# Mutating a minibinder against a nuclear transport factor 2 family protein

The site on this nuclear transport factor 2 family protein from Pseudomonadota posed a mixed chemical problem. Aromatic and aliphatic side chains lay among histidines, glutamines and charged groups, so a binder had to cover greasy surface without stranding polar atoms. All structures and verdicts on binding here were computed, and none was checked by experiment.

Target sequence: MRGSLMSSKFFENYLDELRARHDIEDTLKRFIRGIDRQDWQLALSTYHEGALDEHGFFNGPADEFLERVAQAHTHQEHSMHFMSNLLIDFLARDIAVVESYFLVFQRFGSKAAGVVQGNSGVRKYAIARYIDRFEERHGMWRVAHRVLILGDMQEEQITSPLAMPAGFVMQKHSMEDHLYQALGA

Starting minibinder sequence: GVSAEDKAEVVELAREFVAAAQDGDEDAANDALEQILEILEDEPTFVLHDKSVDVVKTEEALVVTVDGESYLVQLNQRDGGRLQFRRVYLWI

Predicted structure:
Amino acid sequence: MRGSLMSSKFFENYLDELRARHDIEDTLKRFIRGIDRQDWQLALSTYHEGALDEHGFFNGPADEFLERVAQAHTHQEHSMHFMSNLLIDFLARDIAVVESYFLVFQRFGSKAAGVVQGNSGVRKYAIARYIDRFEERHGMWRVAHRVLILGDMQEEQITSPLAMPAGFVMQKHSMEDHLYQALGA
Amino acid sequence: GVSAEDKAEVVELAREFVAAAQDGDEDAANDALEQILEILEDEPTFVLHDKSVDVVKTEEALVVTVDGESYLVQLNQRDGGRLQFRRVYLWI
């Protein structure tokens, strides 16, 4: 009922609406996977060709935005984005405004610029929202325009890291992450 | 505004600044920043994106990014006449 009250007038039936909502959510999650594993082809595929990304200190074509992100991510040991509070408001059968919340944790190792000598790294926290225009083109819902709404950023020197015993499968900030093996690559 | 020649000089100075900051050469880093600010002295705001170099200025701050490394310069704060800058992590 609440979902149909929000946007159902644009779809011929509920199943078509659910497929659109699922594609939008999956697209956002694939963007996150792409960013967190430096899978830039996957991250770029979540935008339509010609999409714009407004990310504060860069506002322009999404492919140029991702080139900059890729360079910054080569300095990171870990990146994890957590999406929540997803709301999808359809404006037409093929247009949606999509709000998502992000909690972001990133870690830079001891050799990264800005790490105090003797410390093991820097931990970065960020809270933000995306306000996205999604469009369906050729049966695919992708981002046409993204605006980052920055909430806050904090950084913290890592002075006393926990020693991790052998045996854990560690997250990789690359396509060497265990996910790609599990997918049968 | 800012000419194409001056924009190219800002790009070169941004690269010099970051290299100096990476080396801990605060004199060279400050010299590069002062030259950037001289070129931009009549620009209360400024935005330049050229390949892997981004220079963004407001009245209070200058943010310089080269090859994914970003530095924040607080334009209204000096210590001993020197601009203060620090590494920041802007790309989330």

Mutations were made in the binder, and each variant was compared with the current lead, initially the starting design.

Variant 1. Gly68Val, in a binder loop, was strongly disfavored by the calculation. The glycine had only grazed target Gln71 and Ala72, and with valine no reliable binding pose emerged. A branched side chain may have crowded the target helix or strained a loop that needed glycine's flexibility.

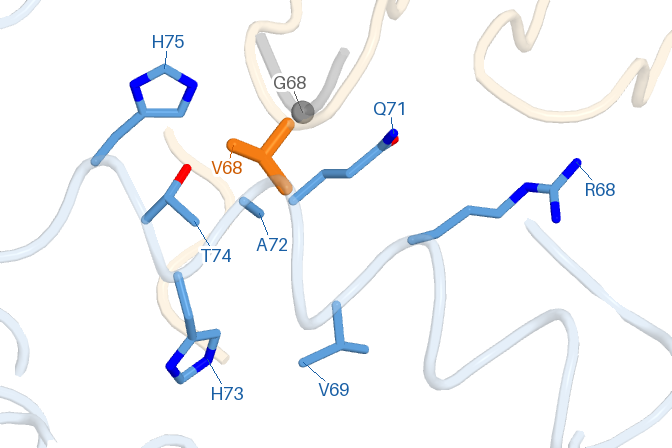
Gly68Val overlaid on the earlier pose near target Gln71 and Ala72, with the old side chain gray, the new one orange and target residues blue. The close-ups each come from a single predicted structure, whose polar contacts are dashed; the discussion ignores those that don't recur across predictions.

Variant 2. Val53Ile and Asp54Thr in strand 2, with Arg87Lys in strand 6, were far inferior by the score. Binder Val53 had brushed target Arg68, Asp54 had formed a salt bridge with it, and Arg87 had rested against target Ala113 and Gly114. The variant could not be placed confidently. Losing the acid was a plausible cause, but the three mutations could not be separated.

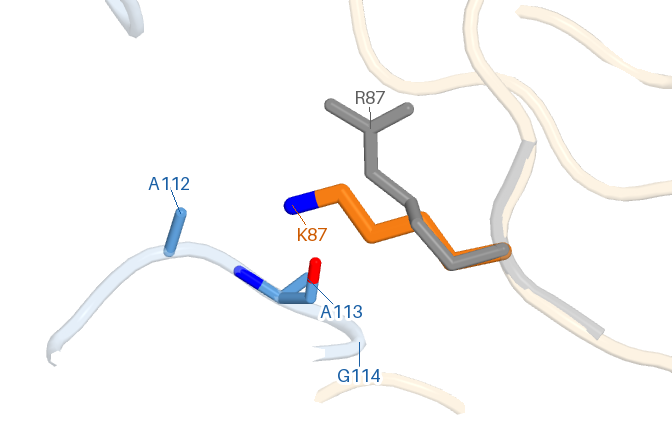
Arg87Lys overlaid on the earlier pose beside target Ala112, Ala113 and Gly114.

Variant 3. The calculation favored Gln22Glu in helix 1, Arg87Pro and the C-terminal Ile92Phe, and all three entered the current lead. Binder position 22 had no lasting contact before or after, while Pro87 still touched target Ala113. Phe92 kept the backbone hydrogen bond to target His81 and the packing on Val104, Ala126 and Leu148, exchanging Met153 for Leu150. Binder Tyr89 traded a backbone hydrogen bond to target Lys124 for a bond to Gln106, and binder Leu90 gained one to target His55. The ring plausibly filled the nonpolar pocket better, though this variant could not apportion credit.

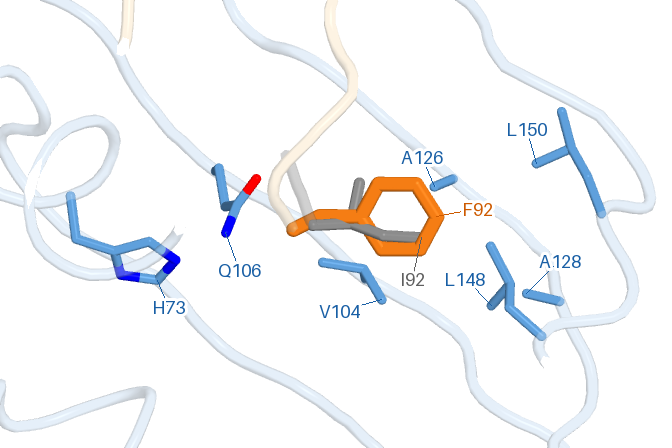
Ile92Phe among target Val104, Ala126, Leu148 and Leu150.

Variant 4. Asp54Ile with Phe92Leu proved greatly inferior by the score and gave no trustworthy pose. Isoleucine could not pair with the charge of target Arg68, and leucine offered the pocket less surface than phenylalanine. Either loss could have mattered.

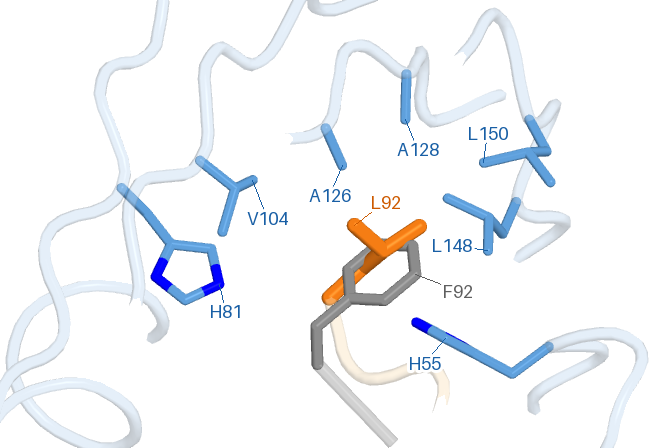
Phe92Leu near target Val104, Ala126, Leu148 and Leu150.

Variant 5. Phe92Lys was disfavored. Lysine gave up the ring's hydrophobic packing, and its backbone bonded to target His73 instead of His81. Binder Leu90 also lost its bond to target His55. Burying a charge among nonpolar side chains is costly, which probably explained the retreat.

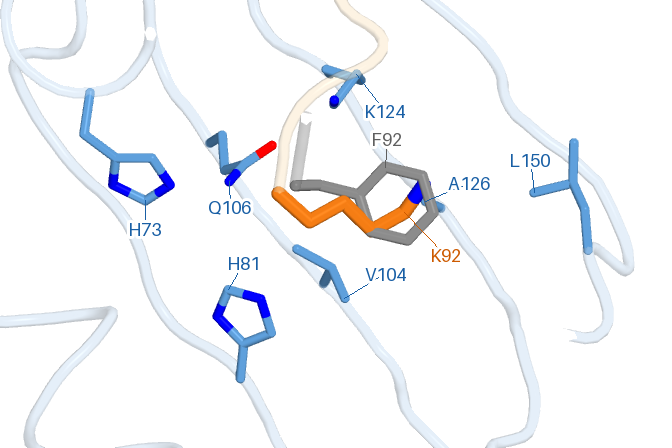
Phe92Lys with target His73, His81, Val104 and Ala126.

Variant 6. Ser52Thr in a loop and Glu69Leu in strand 4 were together superior by the score, and both were carried forward. Threonine packed against target Gln71, where serine had made no consistent contact. Leucine replaced the glutamate's hydrogen bond to target His75 with packing on that residue. The added nonpolar contact apparently outweighed this loss and that of binder Leu90's bond to target His55, although neither mutation was tested alone.

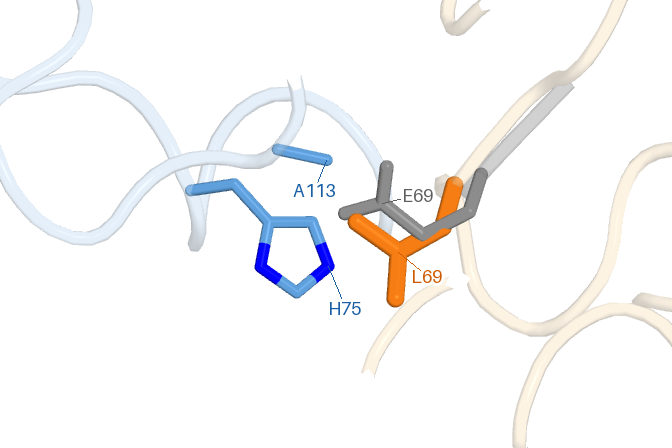
Glu69Leu with target His75 and Ala113.

Variant 7. The calculation heavily disfavored Asp54Glu. Glutamate retained both the packing and the salt bridge with target Arg68, so the contacts did not explain the result. The extra methylene may have upset the local geometry, and conserving the charge was evidently insufficient.

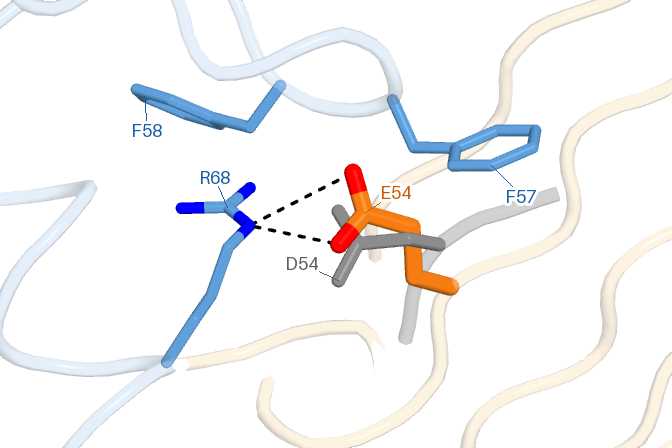
Asp54Glu beside target Phe57, Phe58 and Arg68.

Variant 8. Pro87Val was about level by the score, and proline stayed. Both residues lay against target Ala113 and Gly114, suggesting that either compact side chain suited this loop. Binder Phe92 gained a backbone bond to target His73 but lost Val104 and Ala128, while binder Trp91 lost target Val69.

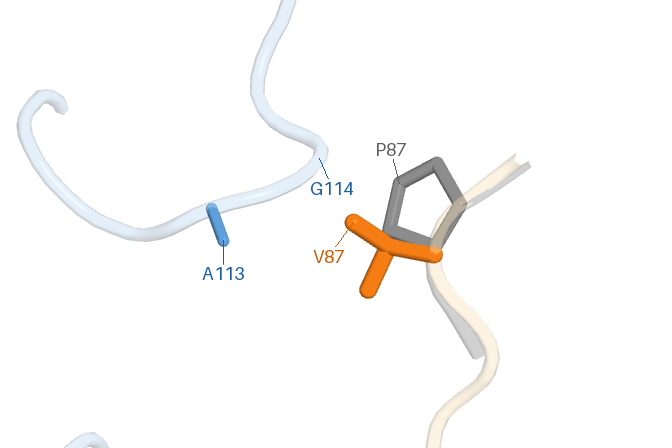
Pro87Val beside target Ala113 and Gly114.

Variant 9. Leu69Pro came out inferior. Packing on target His75 disappeared, as did the backbone hydrogen bond from binder Asp67 to that histidine. Proline has little reach and lacks an amide hydrogen, so it may have distorted the strand. Binder Leu90 regained its bond to target His55, without rescuing the variant.

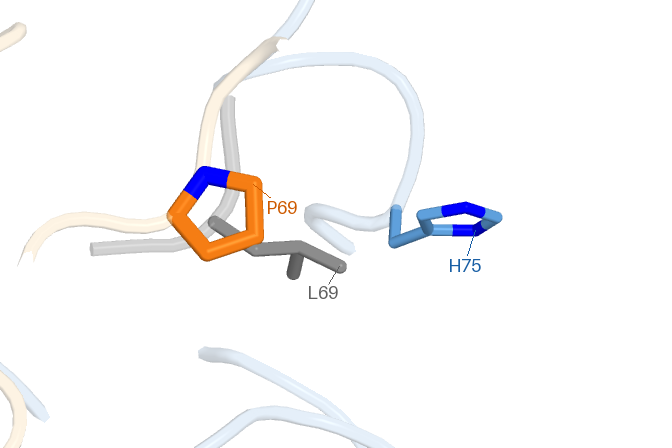
Leu69Pro near target His75.

Variant 10. Two loop mutations, Gly68Gln and Tyr89Ile, were sharply disfavored. The glycine had lightly touched target Arg68, Gln71, Ala72 and His75, and the tyrosine had packed on target Phe108 and Lys124. No dependable pose remained. The result echoed Gly68Val, but the isoleucine could also have contributed.

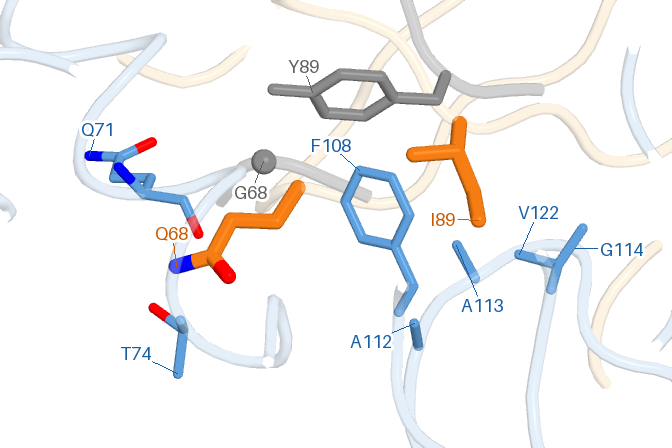
Tyr89Ile and Gly68Gln with target Gln71, Thr74, Phe108 and Val122.

Variant 11. Phe92Tyr was inferior by the score. The ring still met target Val104, Ala126 and Met153 but lost Ala128, Leu148 and Leu150, and its backbone bond moved from His81 to His73. The pocket seemed unable to accommodate the added hydroxyl without displacing the ring.

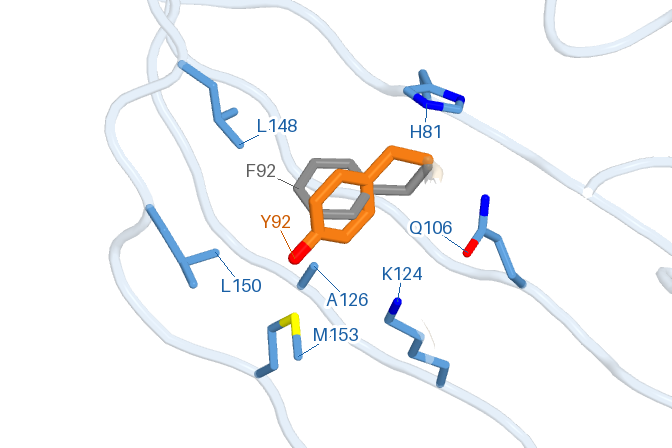
Phe92Tyr near target His81, Ala126, Leu148, Leu150 and Met153.

Variant 12. Combining the loop mutation Lys51Ile with Leu69Phe gave a much inferior score. Binder Lys51 had bonded to target Arg68 through its backbone, and binder Leu69 had covered target His75. The new pose was too uncertain to interpret. Branching might have altered the loop, or phenylalanine might have been too bulky.

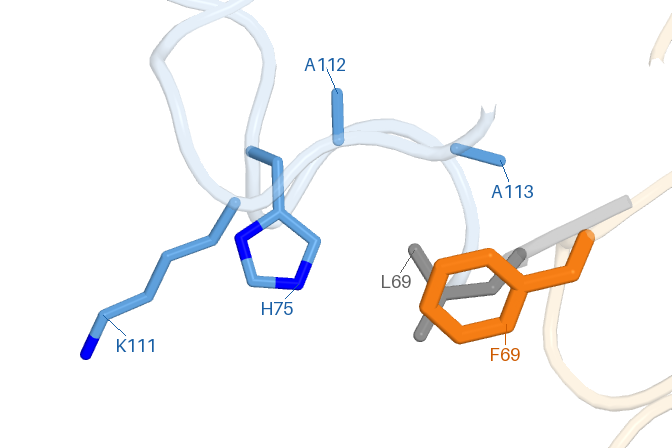
Leu69Phe with target His75, Lys111 and Ala113.

Variant 13. Tyr89Ser was favored by the calculation and became the current lead. Serine gave up packing on target Lys124, stayed against Phe108 and formed a hydrogen bond to Gln106. Binder Leu90 recovered its backbone bond to target His55. Binder Phe92 now packed on that histidine too, while losing its bond to target His81 and its contacts with Ala128 and Met153. The small polar side chain may have let the tail settle more comfortably.

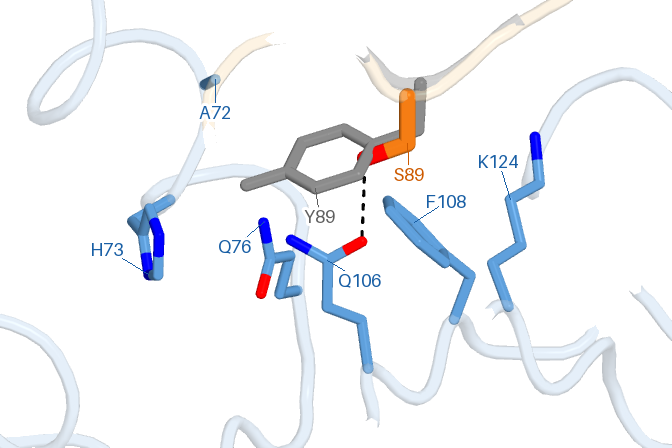
Tyr89Ser among target Gln106, Phe108 and Lys124.

Variant 14. Asp54Phe, Arg86Tyr in strand 6 and Phe92Tyr were strongly disfavored as a set, with no convincing pose. They removed the charges that had paired with target Arg68 and Glu155 and reintroduced the hydroxyl disfavored in variant 11. Any of these could have contributed.

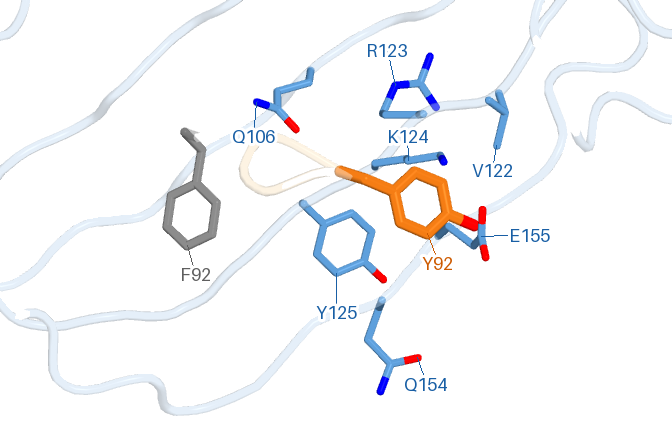
Phe92Tyr overlaid on the earlier pose, with target Gln106, Lys124 and Glu155.

Variant 15. Glu22Ile, Arg86Gln and the tail mutation Leu90Phe were far inferior by the score. Position 22 lost a faint contact with target Ala113, and neutral Gln86 lost the salt bridge to target Glu155. Phe90 held on to target His55 and Phe57 but not Met153. Binder Ser89 shifted from target Phe108 to Lys124, and binder Val63 picked up target Phe57. The lost ion pair and rearranged tail were both reasonable suspects.

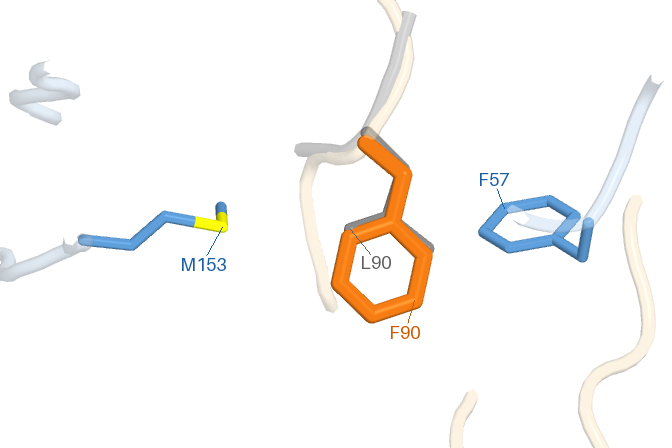
Leu90Phe beside target Phe57 and Met153.

Variant 16. Phe92Ile, which restored the starting residue, was heavily disfavored. Phenylalanine had packed on target His55, Val104, Ala126 and Leu148, whereas isoleucine only skimmed His55, Phe65, His81, Val104 and Tyr130. Binder Leu90 lost target His55 and Met153, and binder Trp91 lost target Phe57, although binder Val63 gained it. In this background, the ring appeared to anchor the whole tail.

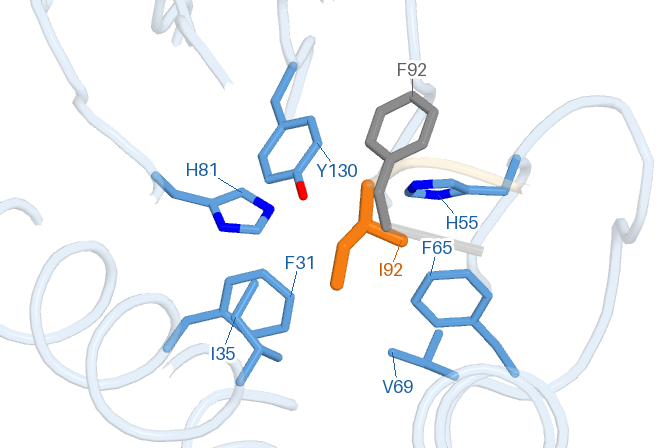
Phe92Ile among target His55, Phe65, His81 and Tyr130.

Variant 13 was therefore the best design, far superior to the start by the score and with a confidently predicted interface. It carried Gln22Glu, Ser52Thr, Glu69Leu, Arg87Pro, Tyr89Ser and Ile92Phe.

Final sequence: GVSAEDKAEVVELAREFVAAAEDGDEDAANDALEQILEILEDEPTFVLHDKTVDVVKTEEALVVTVDGLSYLVQLNQRDGGRLQFRPVSLWF

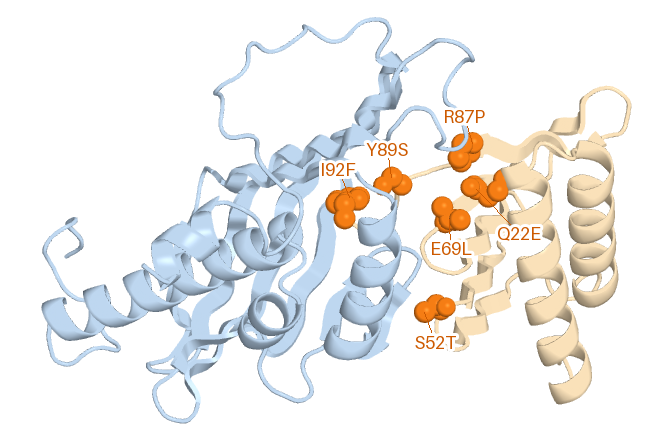
The final complex, with the target pale blue, the binder pale orange and side chains that differ from the start as orange spheres.

For this target, the predictions favored a hydrophobic binder tail, with Phe92 in the pocket formed by target His55, Val104, Ala126 and Leu148. Binder Leu90 and Trp91, with His49 and Val56, covered the patch around target Phe57 and Phe58, although only Leu90 of these was varied. A small hydrogen-bonding residue suited position 89 beside target Gln106, and proline or valine suited position 87. Binder Thr52 and Leu69, favored as a pair, supplied packing on target Gln71 and His75. The best design also retained two salt bridges, from binder Asp54 to target Arg68 and from binder Arg86 to target Glu155, though the second was never tested in isolation.

The calculations argued against lysine, tyrosine or isoleucine at binder position 92, proline at 69, a bulky replacement for Gly68, and replacing Asp54, even with glutamate.